Mutating an antibody Fv against a response regulator receiver domain

The target was a response regulator receiver domain-containing protein from Hydrobacter penzbergensis, possibly one domain of a longer chain: MTVNILIADDDEVMLQIIRSVLSRGKGFQLFIARNGKEAIQIKEKNKIDLVITDLMMPYANGFEVISAFRRDPETAGVPVVIVSSIGNEEAVIEGFKLGADDFIQKPIQVGEFMSRINRLLAKSSTNLP

The starting Fv had these VH and VL sequences: VH: QVQLKESGPGLVAPSQSLSITCTVSGFFLKFYIVNWVRQPPGKGLEWLGMIDFPGEATYNSALKSRLSISKDNSKSQVFLKMNSLHTDDTARYYCARRPSTYLEYWGQGTTLTVSS VL: DIQMTQSPASLSASVGETVTITCRASGNTDYDIAWYQQKQGKSPQLLVYYISKLADGVPSRFSGSGSGTQYSLKINSLQPEDFGSYYCQHDDDYPPTFGGGTKLEIK

The two are predicted to dock like this:
Amino acid sequence: MTVNILIADDDEVMLQIIRSVLSRGKGFQLFIARNGKEAIQIKEKNKIDLVITDLMMPYANGFEVISAFRRDPETAGVPVVIVSSIGNEEAVIEGFKLGADDFIQKPIQVGEFMSRINRLLAKSSTNLP
Amino acid sequence: QVQLKESGPGLVAPSQSLSITCTVSGFFLKFYIVNWVRQPPGKGLEWLGMIDFPGEATYNSALKSRLSISKDNSKSQVFLKMNSLHTDDTARYYCARRPSTYLEYWGQGTTLTVSS
Amino acid sequence: DIQMTQSPASLSASVGETVTITCRASGNTDYDIAWYQQKQGKSPQLLVYYISKLADGVPSRFSGSGSGTQYSLKINSLQPEDFGSYYCQHDDDYPPTFGGGTKLEIK
Repeated sequence: MTVNILIADDDEVMLQIIRSVLSRGKGFQLFIARNGKEAIQIKEKNKIDLVITDLMMPYANGFEVISAFRRDPETAGVPVVIVSSIGNEEAVIEGFKLGADDFIQKPIQVGEFMSRINRLLAKSSTNLP
Repeated sequence: QVQLKESGPGLVAPSQSLSITCTVSGFFLKFYIVNWVRQPPGKGLEWLGMIDFPGEATYNSALKSRLSISKDNSKSQVFLKMNSLHTDDTARYYCARRPSTYLEYWGQGTTLTVSS
Repeated sequence: DIQMTQSPASLSASVGETVTITCRASGNTDYDIAWYQQKQGKSPQLLVYYISKLADGVPSRFSGSGSGTQYSLKINSLQPEDFGSYYCQHDDDYPPTFGGGTKLEIK
């Protein structure tokens, strides 16, 4: 089964890094959004199994992406990981308040990143109805 | 709980300036866009402007020569200033927060009367 | 800027009837249409976002639809608490604009 992962970040270098890291895994299909509005549009047109989102993006920020997933009953259970340069206490509190499942401060460490992604995917599959 | 509350002078003479403060709570202002909307008595909603995450403001083009929007993230306050008031500026003024393309959270509004 | 032309400006209907309010946009607005209800003396409240998604706590008798330049809000089985004013809004590119409003009177 293909696991559909949405990646939202306006930084092309960061997108290429995340794509490269995730391409090491088999069975992933990656959906790329360069801003929060694109991410929400992709959510509306595709089944997404996990979201990786930056926080500060044009048009709609990462908090807005989290909120869109959590407010829709069809996507409320989708794991959401924040990957952001902004890692201060306020950003972390707001992200978890809105329902993020994990918060990873940039720069990412590949082993840690993959372990966290795989953990969330494993939890999601055991919670499927 | 997300809350917004407008505070303004109530009554102002024509040609004077307006200053309204929107005080927010339940969220960190620096992560959200706040919009200003007004409603003249018995009339519809008119968008005035907004202030984004980094503090840049965008204005209704018909009013932008008279408007200024700013904020103080540390005080959780957004400010609307309007110069050269006319009686046509009599309205209820709202601040509202968006997480995206819609205004989910509104203040209760504050009435401005412009009258000599 | 995209302008929203809302119709009708006012509407009278009886409890239990179905009513439809329309908005026409001056350009395409994909996904960026919201509808608000405003009861007399109160702040506007979000009813519908992204054309057809109901906001939390909004009864299922409300529905939004449309595409391109034509959008509608439908209220089935009208209830006494539904009277008030209704506004559409687009926010495809800044600045957002509101429709002129529809006053819904029950009777």

The site was mostly helical and rich in charged residues. On one side, VH CDR-H1 lay against target Glu90, Ala91, Ile93, Glu94 and Phe63, while VH Phe53 rested on loop residues Met56 and Asn61. In the middle, CDR-H3 met target Glu64 and Arg71. On the other side, VL CDR-L2 reached target Ile40, Glu44 and Asp72.

All structures and binding outcomes here are computational estimates, and none was measured. Residues are numbered sequentially along each chain, without an antibody numbering scheme. Each mutant was made from, and compared with, the working design, meaning the best one up to that point.

VH P99E had no appreciable predicted effect on binding. Pro99, in CDR-H3, had packed against target Glu64, and the glutamate put a second negative charge near that residue. Elsewhere, VL Tyr31 came to rest on target Glu44 and VL Tyr94 on target Tyr59, which may have offset any repulsion. The starting Fv remained the working design.

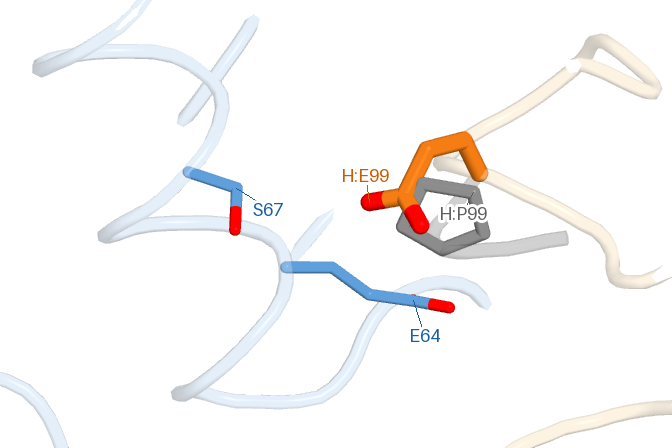
VH P99E beside target Glu64 and Ser67, with the old side chain in gray, the new one in orange and target residues in blue. These views use one predicted model apiece and draw its polar contacts as dashes; the text follows the consensus of the predictions, so the two can differ.

VH F53V was predicted to bind more weakly. The phenylalanine in CDR-H2 had covered target Met56 and Asn61, whereas the valine mutant could not be placed reliably on the target, so its contacts are unknown. A short, branched side chain probably could not span the gap to this loop. Phe53 was kept.

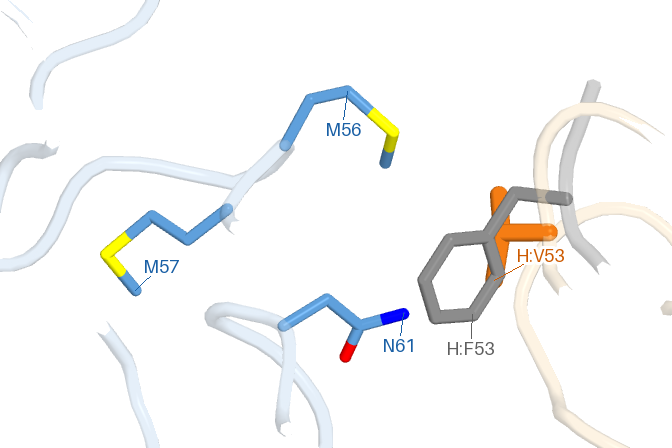
VH F53V with target Met56, Met57 and Asn61.

VH S100A with VH L103F was computed to be favorable. In CDR-H3, Ser100 had only grazed target Glu64, and alanine brushed both Glu64 and Ile40. Neither leucine nor phenylalanine at 103 held a lasting contact. The clearer changes lay in VL, where Asp30 formed a salt bridge with target Lys45 and Tyr31 packed against and hydrogen bonded to Glu44, while VH Phe28 left target Ile93. The pair may have adjusted how the Fv sat, though neither mutation can be credited alone. Both entered the working design.

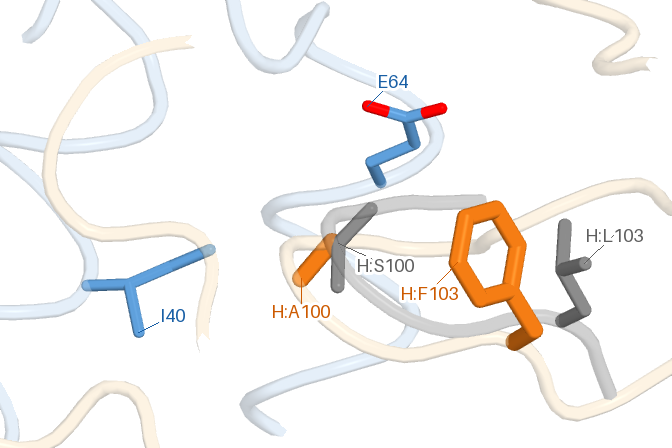
VH S100A and L103F with target Ile40 and Glu64.

For VH Y32V with VH F53V, the predicted effect was strongly negative. Tyr32, in CDR-H1, had packed on target Phe63 and Glu94 and hydrogen bonded to the latter, and Phe53 had lain across Met56, Met57 and Asn61. With both rings removed, no dependable binding arrangement emerged. Valine has neither the reach of an aromatic ring nor a hydroxyl to offer Glu94. F53V had already been unfavorable alone, so the loss cannot be assigned to Y32V only. Both were discarded.

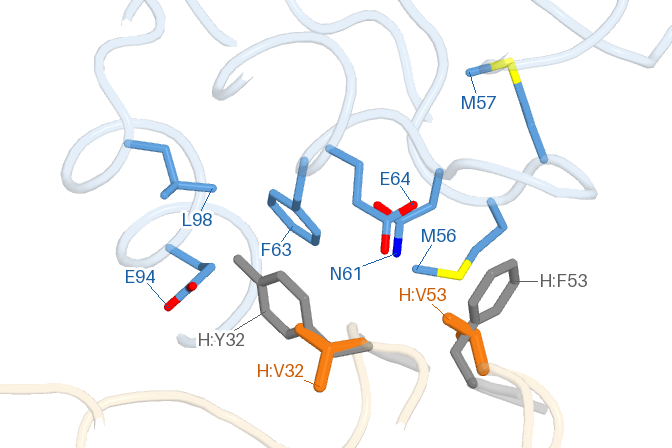
VH F53V and Y32V, laid onto the earlier design's pose, with target Met56, Met57, Asn61, Phe63, Glu64, Glu94 and Leu98.

VH P99D was predicted to bind more tightly. Proline had by now made only a glancing contact with target Glu64, and aspartate, like glutamate before it, placed a like charge nearby. However, the backbone of neighboring VH Ala100 gained a hydrogen bond to Glu64, and VL Tyr49 packed on target Arg71. VL gave up polar contacts with target Lys37, Glu44 and Lys45. Removing proline may have let the loop settle differently, but that alone cannot explain why glutamate was neutral. The shorter side chain or the intervening CDR-H3 mutations may have mattered. Asp99 was carried forward.

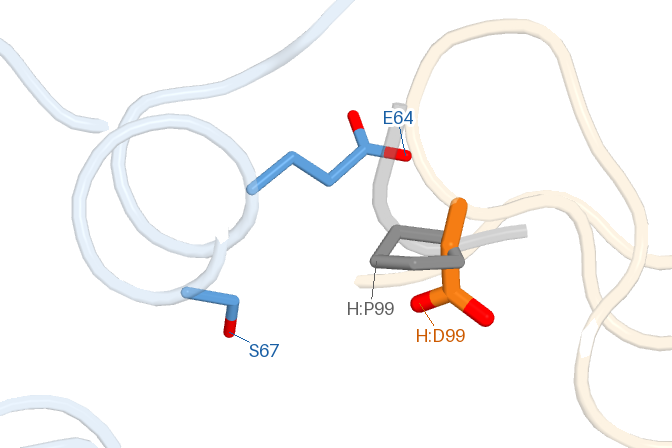
VH P99D with target Glu64 and Ser67.

VL Y50F left predicted binding essentially unchanged. Either ring at this CDR-L2 position packed against target Ile40, suggesting that the hydrophobic face did the work and the hydroxyl added little. The working design retained tyrosine.

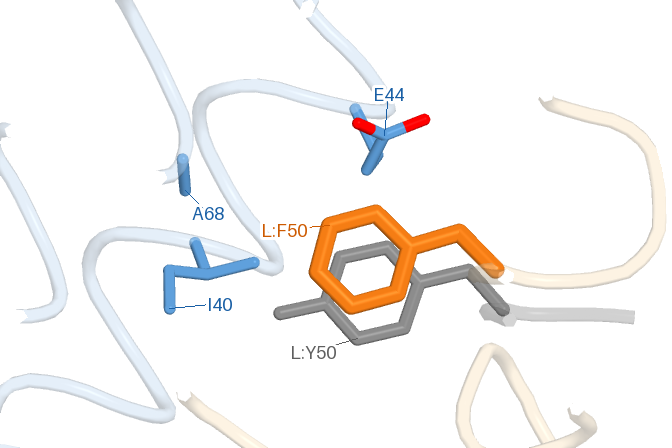
VL Y50F with target Ile40, Glu44 and Ala68.

The combination of VH F27V and VL D30V was computed to be unfavorable. VH position 27 had no sustained target contact before or after, and VL position 30 only skimmed target Gln41 in both cases. VH Tyr102 even gained packing on target Arg71, so the contacts did not explain the result. Phe27 may have supported CDR-H1 from within, or Asp30 may have suited the positive charge of target Lys45. Neither mutation was kept.

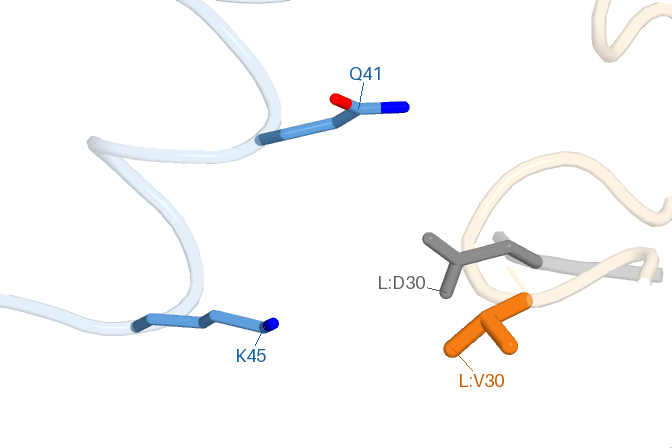
VL D30V with target Gln41 and Lys45.

With VH F53W, the predicted effect was neutral. Tryptophan preserved the packing on target Met56 and Asn61 and extended it to Met57. Taken with the valine result, this suggested that the loop needed a large side chain but offered little reward for exceeding phenylalanine, which stayed in place.

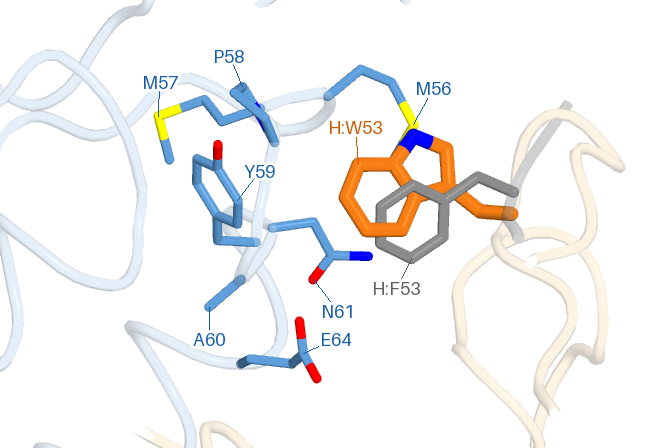
VH F53W with target Met56, Met57, Pro58, Tyr59, Ala60, Asn61 and Glu64.

VL Y31F had a positive predicted effect. The CDR-L1 tyrosine had lain along target Gln41, Glu44 and Lys45. Phenylalanine kept Gln41 and Glu44 but exchanged Lys45 for Ile40, and VH Thr101 gained packing on target Lys37. The tyrosine had already lost its hydrogen bond to Glu44, so shedding the hydroxyl probably cost little and let the ring move toward a more hydrophobic surface. This mutant became the working design.

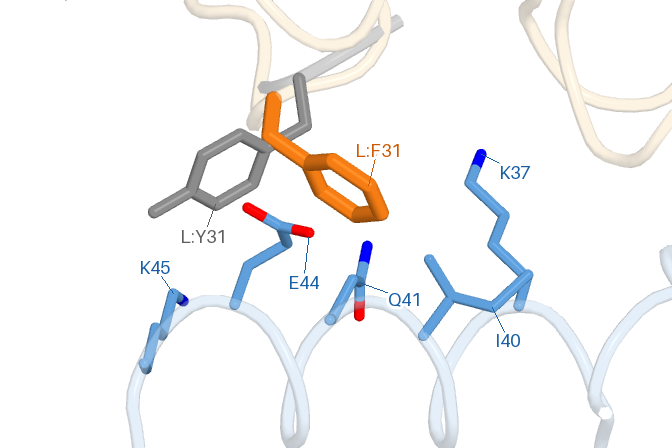
VL Y31F with target Lys37, Ile40, Gln41, Glu44 and Lys45.

VH R98L was predicted to weaken binding. The CDR-H3 arginine had donated a hydrogen bond to the backbone of target Tyr59, which leucine cannot do, and the new side chain merely brushed Glu64. VH Asp99 came close to the like-charged Glu64, and VL Asp30 lost a hydrogen bond to target Gln41. Arg98 probably served both as an anchor and as a counterweight to the nearby acids, and it was retained.

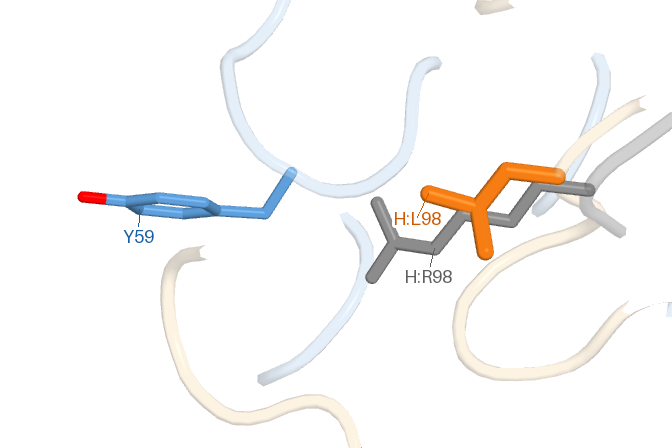
VH R98L with target Tyr59.

Together, VH T101L and VH E104D were predicted to tighten binding. Thr101 had packed only on target Lys37, while leucine also reached Ile40, a good partner for a nonpolar side chain. Aspartate at 104 maintained the salt bridge to target Arg71 with a shorter arm. VH Arg98 gained a salt bridge to target Glu64 and VH Phe28 returned to Ile93, although VH Arg97 approached the like-charged Arg71 and VL Tyr49 stopped packing on it. The added hydrophobic contact and charge pairing plausibly outweighed those costs. The two mutations were not tested separately, and both were adopted.

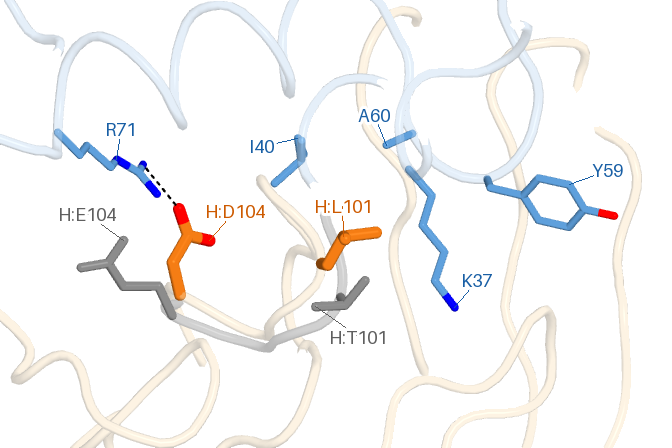
VH T101L and E104D with target Lys37, Ile40, Tyr59, Ala60 and Arg71.

VL D91N was computed to be favorable. The CDR-L3 aspartate had made only marginal contact with target Lys37, and asparagine had no persistent target contact at all. The gains appeared in VH, where Asp99 packed on target Arg71, Ala100 packed on Ser67, and the Leu101 backbone hydrogen bonded to Glu64. The benefit therefore seemed indirect, perhaps because removing a charge from the neighboring loop let CDR-H3 seat more closely. Asn91 joined the working design.

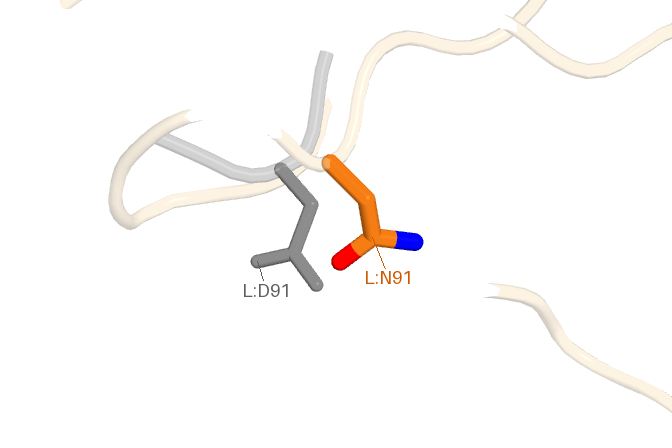
VL D91N, with no target residue close enough to be drawn.

When VH R98L was made in this new background, the mutant was predicted to bind much more weakly. Arginine now held both the target Tyr59 backbone and a salt bridge to Glu64, and leucine only skirted these residues. VH Asp99 also lost its hydrogen bond to target Ser67 and its packing on Arg71, and VH Tyr32 no longer packed on Glu94. The same mutation probably cost more because more of the interface had come to depend on Arg98, which again stayed.

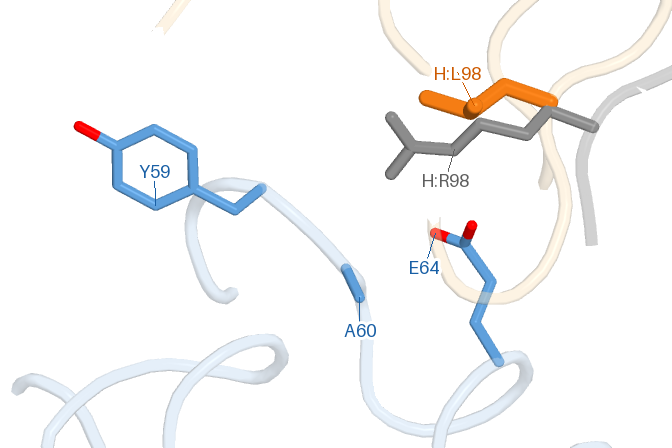
VH R98L with target Tyr59, Ala60 and Glu64.

VH Y32P was computed to be strongly unfavorable. Tyrosine had packed on and hydrogen bonded to target Glu94, while proline made no lasting contact. Other parts of CDR-H1 came away too, with Gly26 losing its backbone hydrogen bond to target Lys97 and Phe28 leaving Glu90 and Glu94. New packing by VH Phe53 on target Ile86, Pro54 on Met56 and Leu101 on Ala60 did not compensate. Besides removing the ring, proline may have distorted the loop. The mutation was rejected.

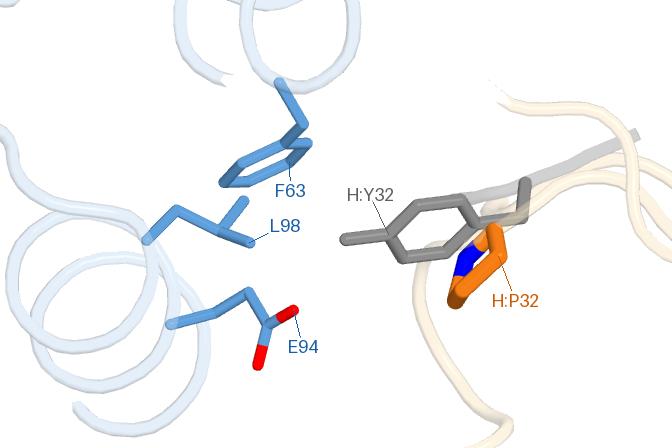
VH Y32P with target Phe63, Glu94 and Leu98.

The predicted effect of VH L101G with VL P96A was negative. Leu101 had packed on target Lys37 and Ile40 and bonded to Glu64 through its backbone, whereas glycine only grazed Glu64. VH Asp99 and Tyr102 lost contacts with target Arg71, and Ala100 left Ser67. VL position 96 had no steady contact in either form. Lost packing and a more flexible CDR-H3 were the likeliest causes, though P96A may have contributed. The working design was unchanged.

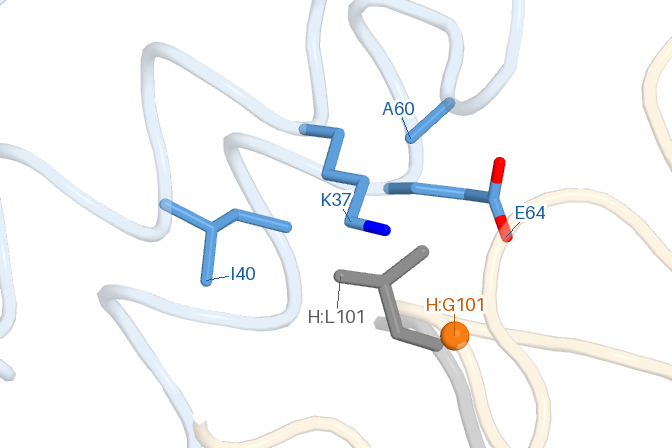
VH L101G with target Lys37, Ile40, Ala60 and Glu64.

VH G26K with VH L101R was predicted to bind far more weakly. Position 26 kept its backbone hydrogen bond to target Lys97. Arg101 preserved the leucine's contacts and added packing on target Ala60 and a hydrogen bond to the Tyr59 backbone, but it brought a positive charge close to Lys37. VH Asp99, VH Ala100 and VL Phe31 lost their packing on target Arg71, Ser67 and Glu44, respectively. Repulsion and bulk at 101 may have outweighed its extra contacts, although replacing Gly26 could also have strained CDR-H1. Neither was adopted.

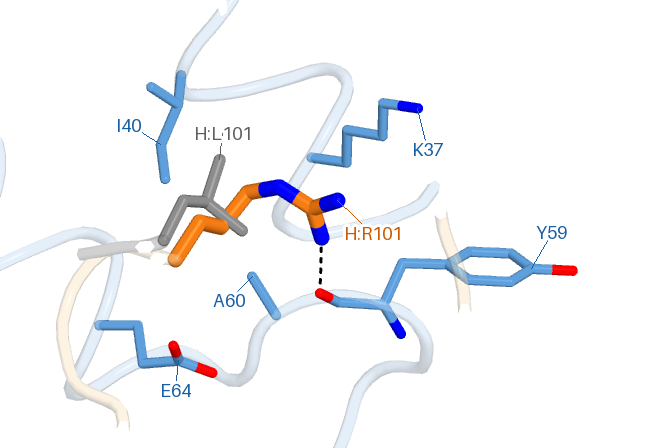
VH L101R with target Lys37, Ile40, Tyr59, Ala60 and Glu64.

The best design overall carried VH P99D, S100A, T101L, L103F and E104D, together with VL Y31F and D91N. Its interface was modelled with confidence, and it was predicted to bind far more tightly than the starting Fv.

Its sequences were: VH: QVQLKESGPGLVAPSQSLSITCTVSGFFLKFYIVNWVRQPPGKGLEWLGMIDFPGEATYNSALKSRLSISKDNSKSQVFLKMNSLHTDDTARYYCARRDALYFDYWGQGTTLTVSS VL: DIQMTQSPASLSASVGETVTITCRASGNTDFDIAWYQQKQGKSPQLLVYYISKLADGVPSRFSGSGSGTQYSLKINSLQPEDFGSYYCQHNDDYPPTFGGGTKLEIK

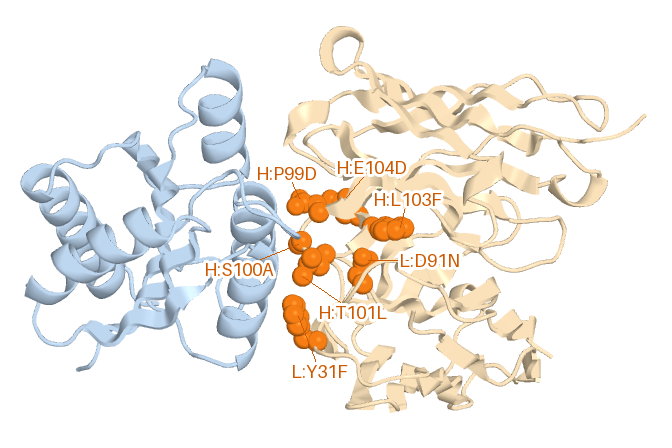
The final complex, with the target in pale blue, the Fv in pale orange and side chains that differ from the start as orange spheres.

The predictions favored an interface with aromatic flanks and a polar center. On the VH flank, Phe28, Phe31 and Tyr32 covered the target surface around Glu90 and Glu94, with the Tyr32 hydroxyl bonded to Glu94 and Lys30 paired with Glu90. VH position 53 called for a large ring, phenylalanine or tryptophan, over target Met56 and Asn61. Around target Ile40, the preference was for nonpolar surfaces: leucine at VH 101, phenylalanine at VL 31, and either tyrosine or phenylalanine at VL 50.

In the center, the predictions favored arginine at VH 98 to hold the target Tyr59 backbone and Glu64. Aspartates at VH 99 and 104 paired with target Arg71, which also bonded to VH Tyr102, and the backbone at VH 100 and 101 engaged Glu64 further. At the rim, VL Asp30 met target Lys45, VL Asp92 and Asp93 met Lys37, and VL Lys53 met Glu44 and Asp72, while neutral asparagine was preferred to aspartate at VL 91.

The predictions argued against shrinking the aromatic residues at VH 32 and 53 or replacing VH Arg98 with leucine. With less certainty, since those mutations came in pairs, they also disfavored glycine or a positive charge at VH 101. Neither an added contact nor a nearby like charge settled an outcome by itself, and the favored designs tended to be those in which CDR-H3 as a whole sat closely against target Glu64, Ser67 and Arg71.